# Fitting an antibody to a charged, loop-rich surface

How does an antibody grip a surface where arginines and lysine mingle with aspartates and hydrophobic side chains, much of it on loops? Burying a charge costs hydration, while nonpolar contacts depend on shape. This is the problem posed by an AlpA family phage regulatory protein from an unclassified Bradyrhizobium.

Target sequence: MSKRRRHPIDNQPVNPDWFYRVADGPHFFGYRDTALAGKIASGEIPFPVSLSDTGRAKGWFGRVIIAWQAEREAKALAEANANTACNRKIG

Starting antibody Fv: VH: EVKLLESGGGLVQPGGSQKLSCAASGFTFSSYEMSWVRQAPGKGLEWIGEINPDGSTINYTPSLKDKFIISRDNAKNTLYLQMSKVRSEDTALYYCARWDLFDEEYWGQGTTLTVSS VL: DIVMTQAAFSNPVTLGTSASISCRSSKSIELIDYLQALYWYLQKPGQSPQLLIYQDDDRASGVPDRFSSSGSGTDFTLRISRVEAEDVGVYYCAQGKESPLTFGGGTKLEIK

The predicted pose of the binder on its target:
């Protein structure tokens, strides 16, 4: 019987096709659990999807994490270069 | 501190109706999935159903969905279980539970519904 | 519905030794990336259930590392090393892959 393991997250670039659990969120989004929950509730971090009918296996595909990171980088650059009025800040 | 307090149990006649409440405090109620689970005397756990944070998606054990309605009032931090057409086998301790997005779970102490003929 | 099957009793164990509790699902509860939609609960006498293990082998907050879970697909085992008196209670497995969420019948851990 072959044993297989979940994808490691330490010291790895985000793979757009892998699924990352909510428990892994602090690693990628940079917020601790309570703050992360608040950011999800406010819409600053995308609401996680469920892999199951019961809603028990929530997380993000890597492409969602990558898109969020790219949006944060773009927002930071825009703020450094201009007095941007982007109301989607961190949203 | 997360707290969940069920209430509204008691004695109900067969065929009757009852509404259970679960008062939540110590967390942002509107951000969490909530579940109802019951345990008949001397028996194991039975999942009744769950409701997502904004109340738009509700899942039930199929045999119970004609009898039980789960709802939530996020302004009052309260989860509800409306029961109708109760039978003796619905006699149980009813728990509410919070499913944490971070895979932690909190349970109330439960409220007892007794259906007597 | 996915049926979760447990024996009603474990073999009685001596304090300080190891115990194992088996759980079998009627179909695979594997999700993506070998994630198992398996959960373990302890209900101590007179108490509400408490989550021990989620999504196969991750311990819930405050659960000591002497609790572990193994297995995949349909066969799972909760292992308790160095059993303590406070571990007495009924252990339930549950699956969270398909609605309705279903529990096993529970396995009572007994101390000699």
């Amino acid at each position: 019987m072959s044993k297989r393991r979940r994808h490691p997250i330490d010291n790895q670039p985000v793979n757009p096709d892998w699924f990352y659990r909510v428990a892994d969120g602090p690693h990628f989004f940079g917020y601790r659990d309570t703050a992360l929950a608040g950011k999800i509730a406010s819409g600053e971090i995308p609401f996680p999807v469920s892999l199951s009918d019961t809603g028990r296996a929530k997380g993000w595909f890597g492409r969602v994490i990558i898109a969020w990171q790219a949006e944060r980088e773009a927002k930071a650059l825009a703020e450094a270069n201009a007095n941007t009025a982007c109301n989607r800040k961190i949203g | 501190e997360v707290k969940l307090l069920e209430s509204g149990g008691g004695l109900v006649q067969p065929g009757g109706s009852q509404k259970l409440s679960c008062a939540a405090s110590g967390f942002t109620f509107s951000s969490y999935e909530m579940s109802w689970v019951r345990q008949a005397p001397g028996k194991g756990l039975e999942w009744i159903g769950e409701i997502n944070p904004d109340g738009s998606t509700i899942n039930y054990t199929p045999s119970l969905k004609d009898k039980f309605i789960i709802s939530r009032d996020n302004a009052k931090n309260t989860l509800y279980l409306q029961m109708s057409k109760v039978r003796s086998e619905d006699t149980a301790l009813y728990y509410c539970a919070r499913w944490d997005l971070f895979d932690e779970e909190y349970w109330g102490q439960g409220t007892t519904l007794t259906v007597s003929s | 519905d996915i049926v979760m099957t447990q024996a009603a009793f474990s073999n009685p164990v001596t304090l300080g030794t190891s115990a194992s509790i088996s759980c079998r699902s009627s179909k695979s509860i594997e999700l993506i990336d070998y994630l198992q939609a398996l959960y373990w609960y302890l209900q101590k006498p007179g108490q509400s259930p408490q989550l021990l293990i989620y999504q196969d082998d991750d311990r819930a907050s405050g659960v000591p590392d002497r609790f572990s879970s193994s297995g995949s697909g349909t066969d799972f085992t909760l292992r308790i090393s160095r059993v303590e008196a406070e571990d007495v209670g009924v252990y339930y497995c549950a699956q969270g892959k398909e609605s309705p969420l279903t529990f096993g019948g529970g396995t009572k851990l007994e101390i000699k």

Numbering is sequential along each chain. The structures and binding changes all come from computational prediction, and none is measured. Each mutant is built on and compared with the best design so far, called the reference.

## Phenylalanine in place of heavy-chain Glu33

What happens when an aromatic ring replaces an acid?

Result: The mutant comes out far ahead in the prediction and becomes the reference. The glutamate's salt bridge to target Lys58 gives way to ring packing against that lysine. Heavy-chain Leu101 also reaches target Phe47, and heavy-chain Asp103 engages target Arg56 and Ala57, though some contacts elsewhere disappear. Nonpolar contact and a resettled loop may together outweigh the ion pair.

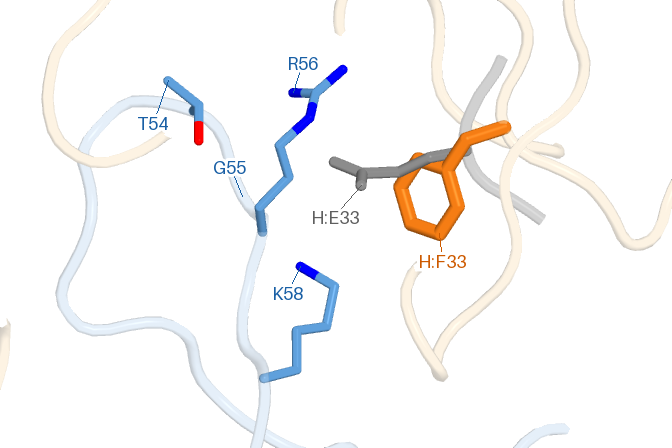
Phenylalanine (orange) in place of heavy-chain Glu33 (gray), with target residues including Arg56 and Lys58 in blue. Each close-up shows one of several predicted models, with close polar atoms joined by dashes; the text goes by what most predictions agree on, which may be fewer bonds.

## Histidine in place of light-chain Lys97, alanine in place of light-chain Glu98

Do these neighboring charges matter?

Result: The pair is predicted to be harmless but no improvement, so the reference stands. Position 97 keeps its backbone-to-backbone hydrogen bond with target Asp53, which needs no particular side chain. Position 98 only grazes target Asp53 and Thr54 either way.

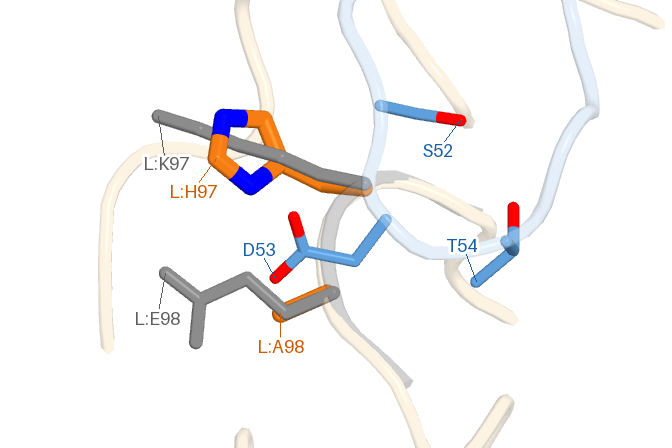
Histidine and alanine in place of light-chain Lys97 and Glu98, with target Ser52, Asp53 and Thr54.

## Valine in place of light-chain Leu35

How does a shorter hydrophobic side chain fare?

Result: It scores below the reference. Leucine lies against target Phe19 and Arg21, whereas valine keeps only the arginine, apparently lacking the reach for both.

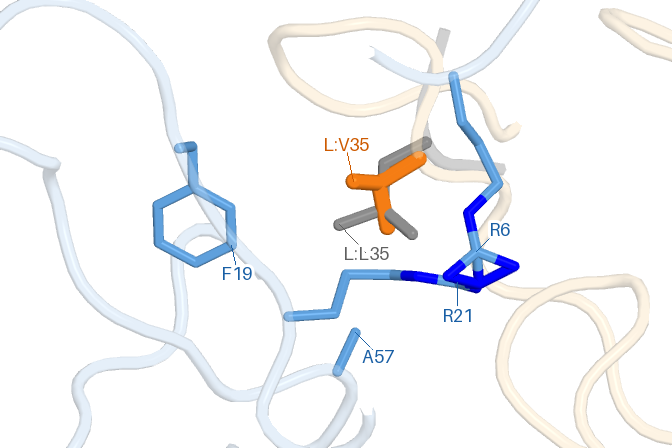
Valine in place of light-chain Leu35, with target Phe19 and Arg21.

## Asparagine in place of light-chain Asp33

Can an amide stand in for a carboxylate?

Result: The mutation is computed to be unfavorable. Aspartate hydrogen-bonds to target His7 and the backbone of target Phe19. Asparagine loses these bonds and rests against target Trp18, while light-chain Ile32 leaves target Phe61. The carboxylate's accepting oxygens seem to anchor this loop.

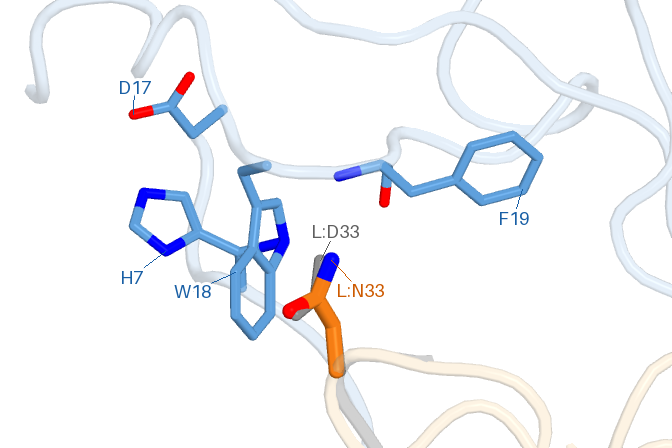
Asparagine in place of light-chain Asp33, with target His7, Trp18 and Phe19.

## Phenylalanine in place of heavy-chain Leu101

What does extra hydrophobic bulk do here?

Result: The mutant falls far behind in the prediction. The ring keeps target Ile40 and Lys58 but trades target Phe47 for Val22 and Pro48. Light-chain Ile32 loses target Phe61, and light-chain Asp33 loses its bond to the target backbone. The bulk may shift the whole antibody.

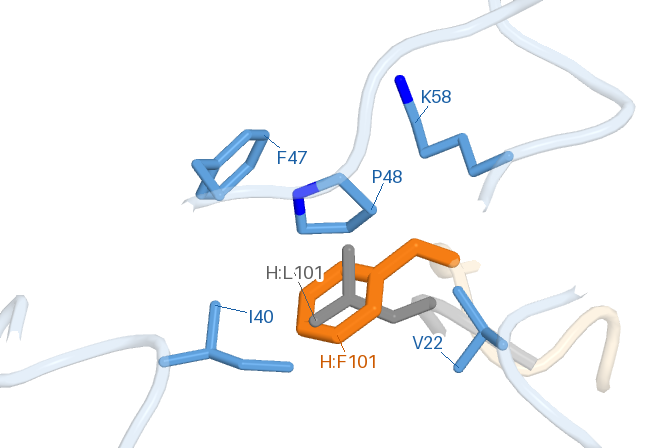
Phenylalanine in place of heavy-chain Leu101, with target Val22, Ile40, Phe47, Pro48 and Lys58.

## Valine in place of light-chain Ile32, proline in place of light-chain Asp58

What follows from altering two light-chain loops together?

Result: The combination is predicted to be harmful. Isoleucine fits against target Phe19, Leu51 and Phe61, while valine merely brushes the first two. Proline touches target Arg21 but cannot reproduce aspartate's salt bridges to target Arg6 and Arg21. Either loss could be responsible.

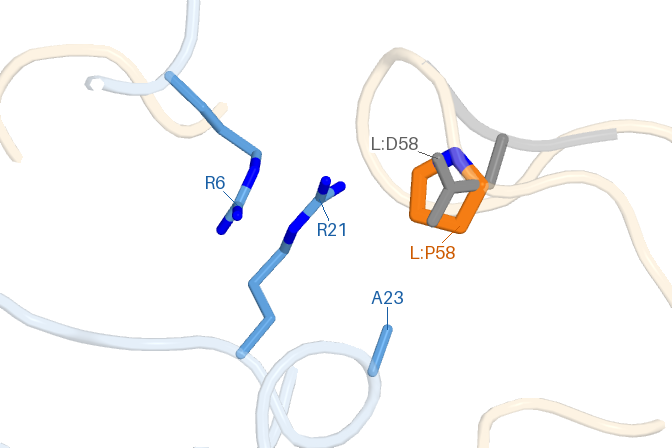
Proline in place of light-chain Asp58, with target Arg6 and Arg21.

## Tyrosine in place of heavy-chain Phe102, serine in place of light-chain Asp33

How does a hydroxyl on each chain affect the interface?

Result: This mutant scores below the reference. Tyrosine adds a hydrogen bond to target Asp33 and exchanges target Leu36 for Ala23. Serine holds no lasting contact, giving up target His7 and Phe19. The earlier asparagine mutant makes the missing aspartate a likely cause, but tyrosine's own effect is unresolved.

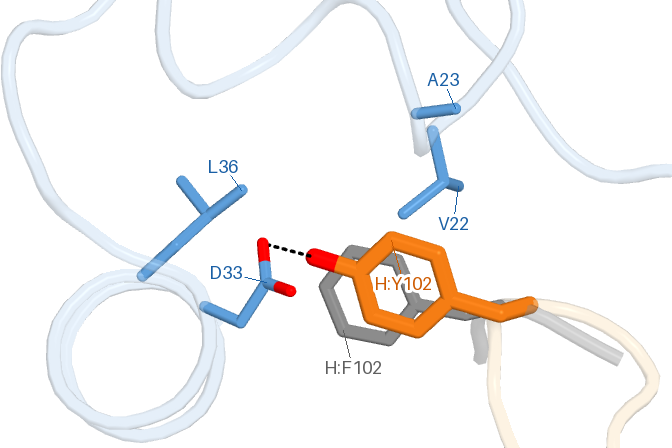
Tyrosine in place of heavy-chain Phe102, with target Val22, Ala23, Asp33 and Leu36.

## Aspartate in place of light-chain Glu30

Does the length of this acid matter?

Result: Shortening it is computed to be unfavorable. Neither side chain contacts the target steadily here, so direct contacts offer no explanation. The effect may pass through the loop, since light-chain Ile32 loses target Phe61 and light-chain Asp33 loses its hydrogen bond to target His7.

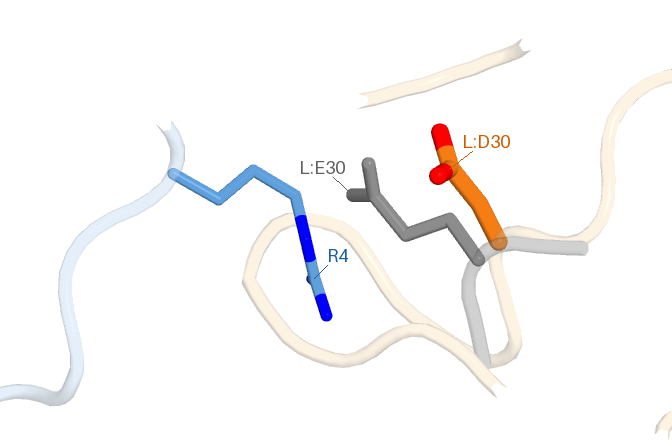
Aspartate in place of light-chain Glu30, with target Arg4.

## Tyrosine in place of light-chain Leu35

What about a larger residue where valine was tried?

Result: Tyrosine comes out behind in the prediction. It retains target Phe19 and Arg21 and adds Ala57. Light-chain Asp56 and Asp57 gain salt bridges to target Arg21, while light-chain Gln55 now bonds to it through backbone instead. These gains do not explain the outcome, but with smaller and larger residues both behind, leucine's shape seems to matter.

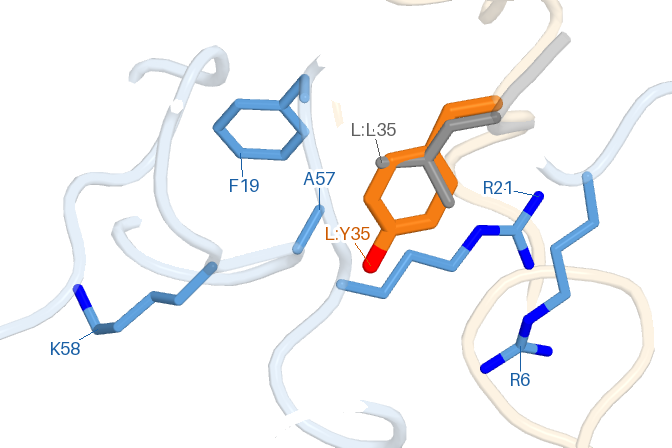
Tyrosine in place of light-chain Leu35, with target Phe19, Arg21 and Ala57.

## Isoleucine in place of heavy-chain Asp103

Can this acid also be exchanged for a hydrophobe?

Result: The mutation is predicted to be severely damaging. Aspartate lies along target Arg56 and hydrogen-bonds to the backbone of target Ala57. Isoleucine does neither and only skims target Ala23, while heavy-chain Leu101 loses target Phe47. A polar anchor appears to be needed here.

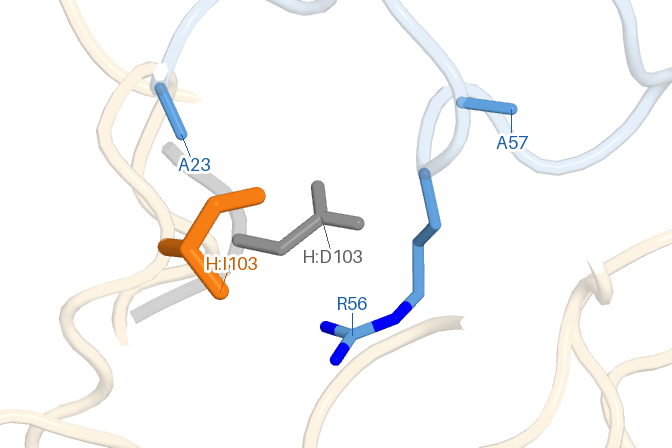
Isoleucine in place of heavy-chain Asp103, with target Ala23, Arg56 and Ala57.

## Lysine in place of light-chain Tyr39

How does a flexible cation compare with an aromatic ring?

Result: It scores far below the reference, and the prediction cannot place the antibody reliably. Tyrosine rests against target Arg56. Lysine would remove the ring and bring like charges together, a plausible explanation that the uncertain structure cannot confirm.

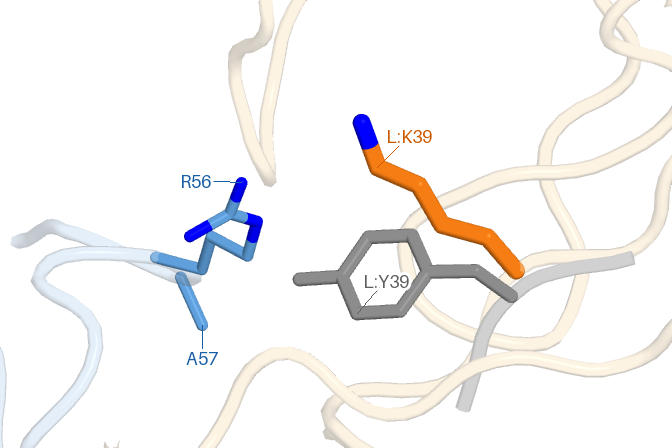
Lysine in place of light-chain Tyr39, overlaid on the reference pose, with target Arg56 and Ala57.

## Lysine in place of heavy-chain Phe102, asparagine in place of light-chain Asp56

What comes of adding a positive charge and removing a negative one?

Result: The pair is predicted to be advantageous and becomes the reference. Lysine keeps target Val22, swaps Leu36 for Ala23 and forms a salt bridge with target Asp33. Heavy-chain Leu101 gains target Val22 and Pro48. Light-chain position 56 has no stable contact before or after, so the lysine is the likelier contributor, although neither mutation is tested alone.

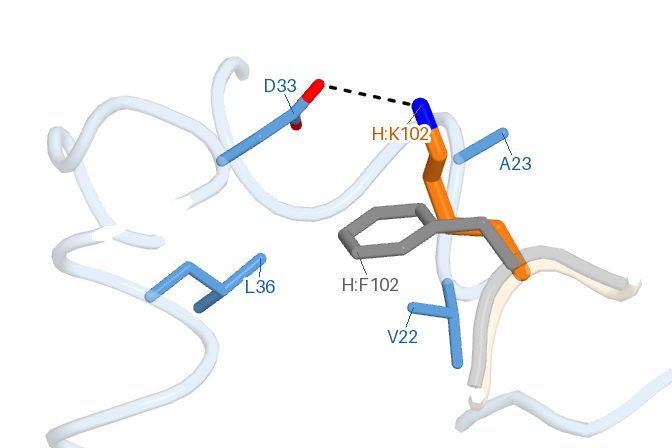
Lysine in place of heavy-chain Phe102, with target Val22, Ala23, Asp33 and Leu36.

## Lysine in place of light-chain Ser99

What does a lysine do beside another target aspartate?

Result: It is computed to be strongly unfavorable. Serine hardly meets target Asp53 and Thr54, while lysine presses against both without forming a salt bridge. Heavy-chain Leu101 loses target Val22, and light-chain Tyr34 loses target Arg6. Crowding or an unpaired charge may be the cost.

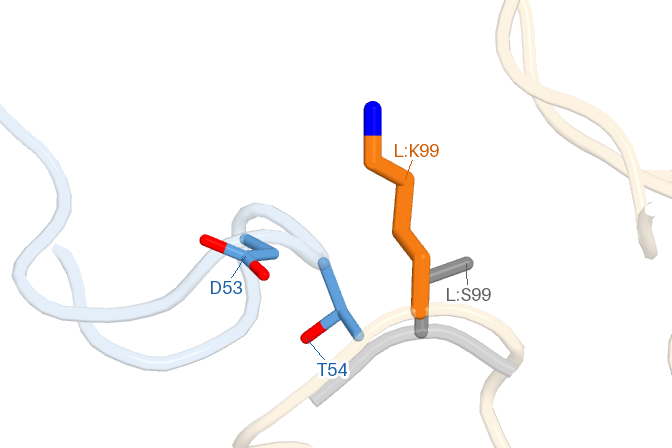
Lysine in place of light-chain Ser99, with target Asp53 and Thr54.

## Phenylalanine in place of light-chain Tyr39, methionine in place of light-chain Gly96

How does the interface respond to losing a hydroxyl and gaining a side chain?

Result: The mutant lands far behind in the prediction. Position 39 touches target Arg56 only lightly with either ring. Methionine preserves glycine's backbone hydrogen bonds to target Ser52 and Thr54 and adds contact with Arg56, but heavy-chain Leu101 and Lys102 lose some packing. Crowding is plausible, though the missing hydroxyl could also matter.

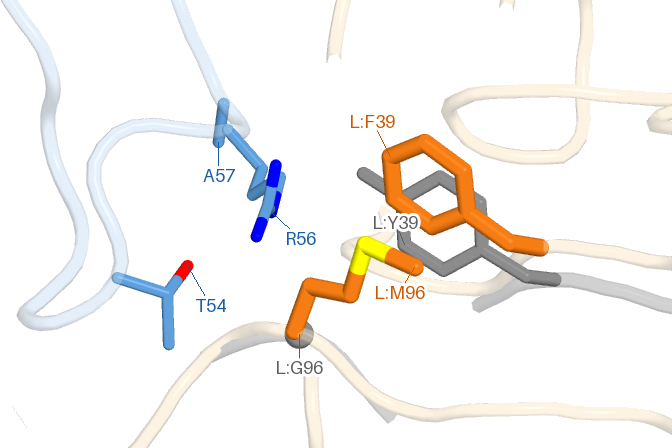
Phenylalanine and methionine in place of light-chain Tyr39 and Gly96, with target Thr54, Arg56 and Ala57.

## Lysine in place of light-chain Leu31

Can this leucine give way to a charged residue?

Result: Lysine is predicted to be highly damaging, and no dependable binding arrangement emerges. Leucine sits against target Ser52, near a basic stretch of the target. Repulsion or lost nonpolar packing could contribute.

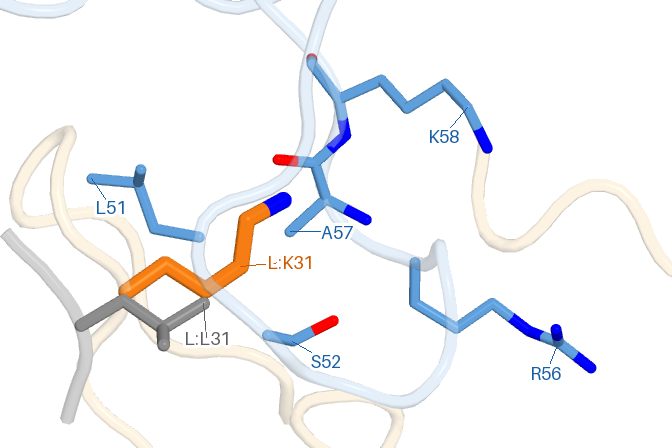
Lysine in place of light-chain Leu31, overlaid on the reference pose, with target Leu51, Ser52, Arg56 and Lys58.

## Serine in place of light-chain Leu31

What about a small, neutral residue at the same position?

Result: Serine also scores far below the reference, again with an uncertain pose. Charge alone therefore cannot explain both mutants. Leucine's nonpolar bulk probably supports the contact with target Ser52 or the shape of its own loop.

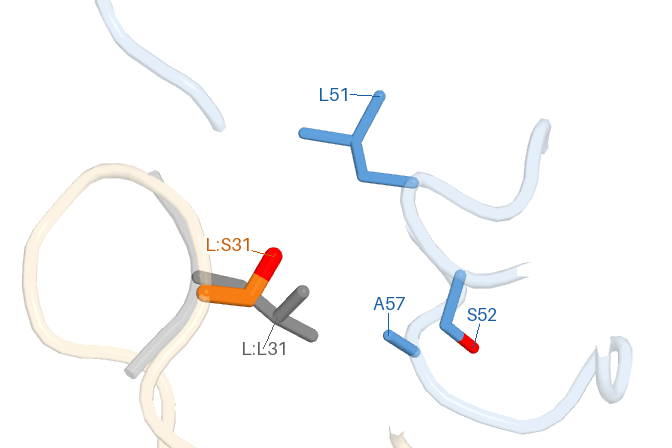
Serine in place of light-chain Leu31, with target Leu51, Ser52 and Ala57.

## The best design

The best design carries phenylalanine in place of heavy-chain Glu33, lysine in place of heavy-chain Phe102 and asparagine in place of light-chain Asp56. It comes out far ahead of the start in the prediction, with a confidently modelled interface.

Final sequence: VH: EVKLLESGGGLVQPGGSQKLSCAASGFTFSSYFMSWVRQAPGKGLEWIGEINPDGSTINYTPSLKDKFIISRDNAKNTLYLQMSKVRSEDTALYYCARWDLKDEEYWGQGTTLTVSS VL: DIVMTQAAFSNPVTLGTSASISCRSSKSIELIDYLQALYWYLQKPGQSPQLLIYQNDDRASGVPDRFSSSGSGTDFTLRISRVEAEDVGVYYCAQGKESPLTFGGGTKLEIK

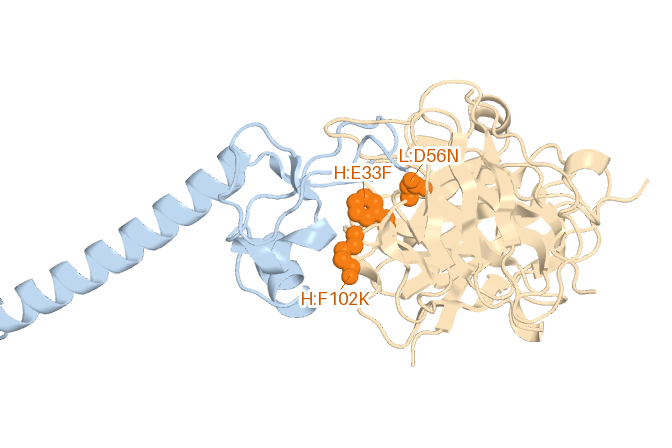
The whole final complex, with the target pale blue, the antibody pale orange and the changed side chains as orange spheres.

## What this target wants

On the heavy chain, the predictions favor phenylalanine over glutamate at 33, leucine at 101 against the hydrophobic patch around target Ile40 and Phe47, and aspartate at 103 beside target Arg56 and Ala57. Lysine at 102, paired with target Asp33, is favored in combination with light-chain Asn56.

On the light chain, they favor Leu31, Ile32 and Leu35 along the surface formed by target Phe19, Arg21, Leu51 and Ser52. They also favor keeping Glu30, Asp33 for target His7 and the Phe19 backbone, and Asp58 for target Arg6 and Arg21. Tyr39 and Gly96 are best retained, while positions 97 and 98 tolerate change. The evidence for Ile32, Asp58 and Gly96 comes only from paired mutations.

The predictions argue against resizing the well-fitted leucines, removing the anchoring aspartates, and placing lysine at light-chain 31, 39 or 99. An added contact is not enough by itself, because it can come at the expense of the surrounding fit.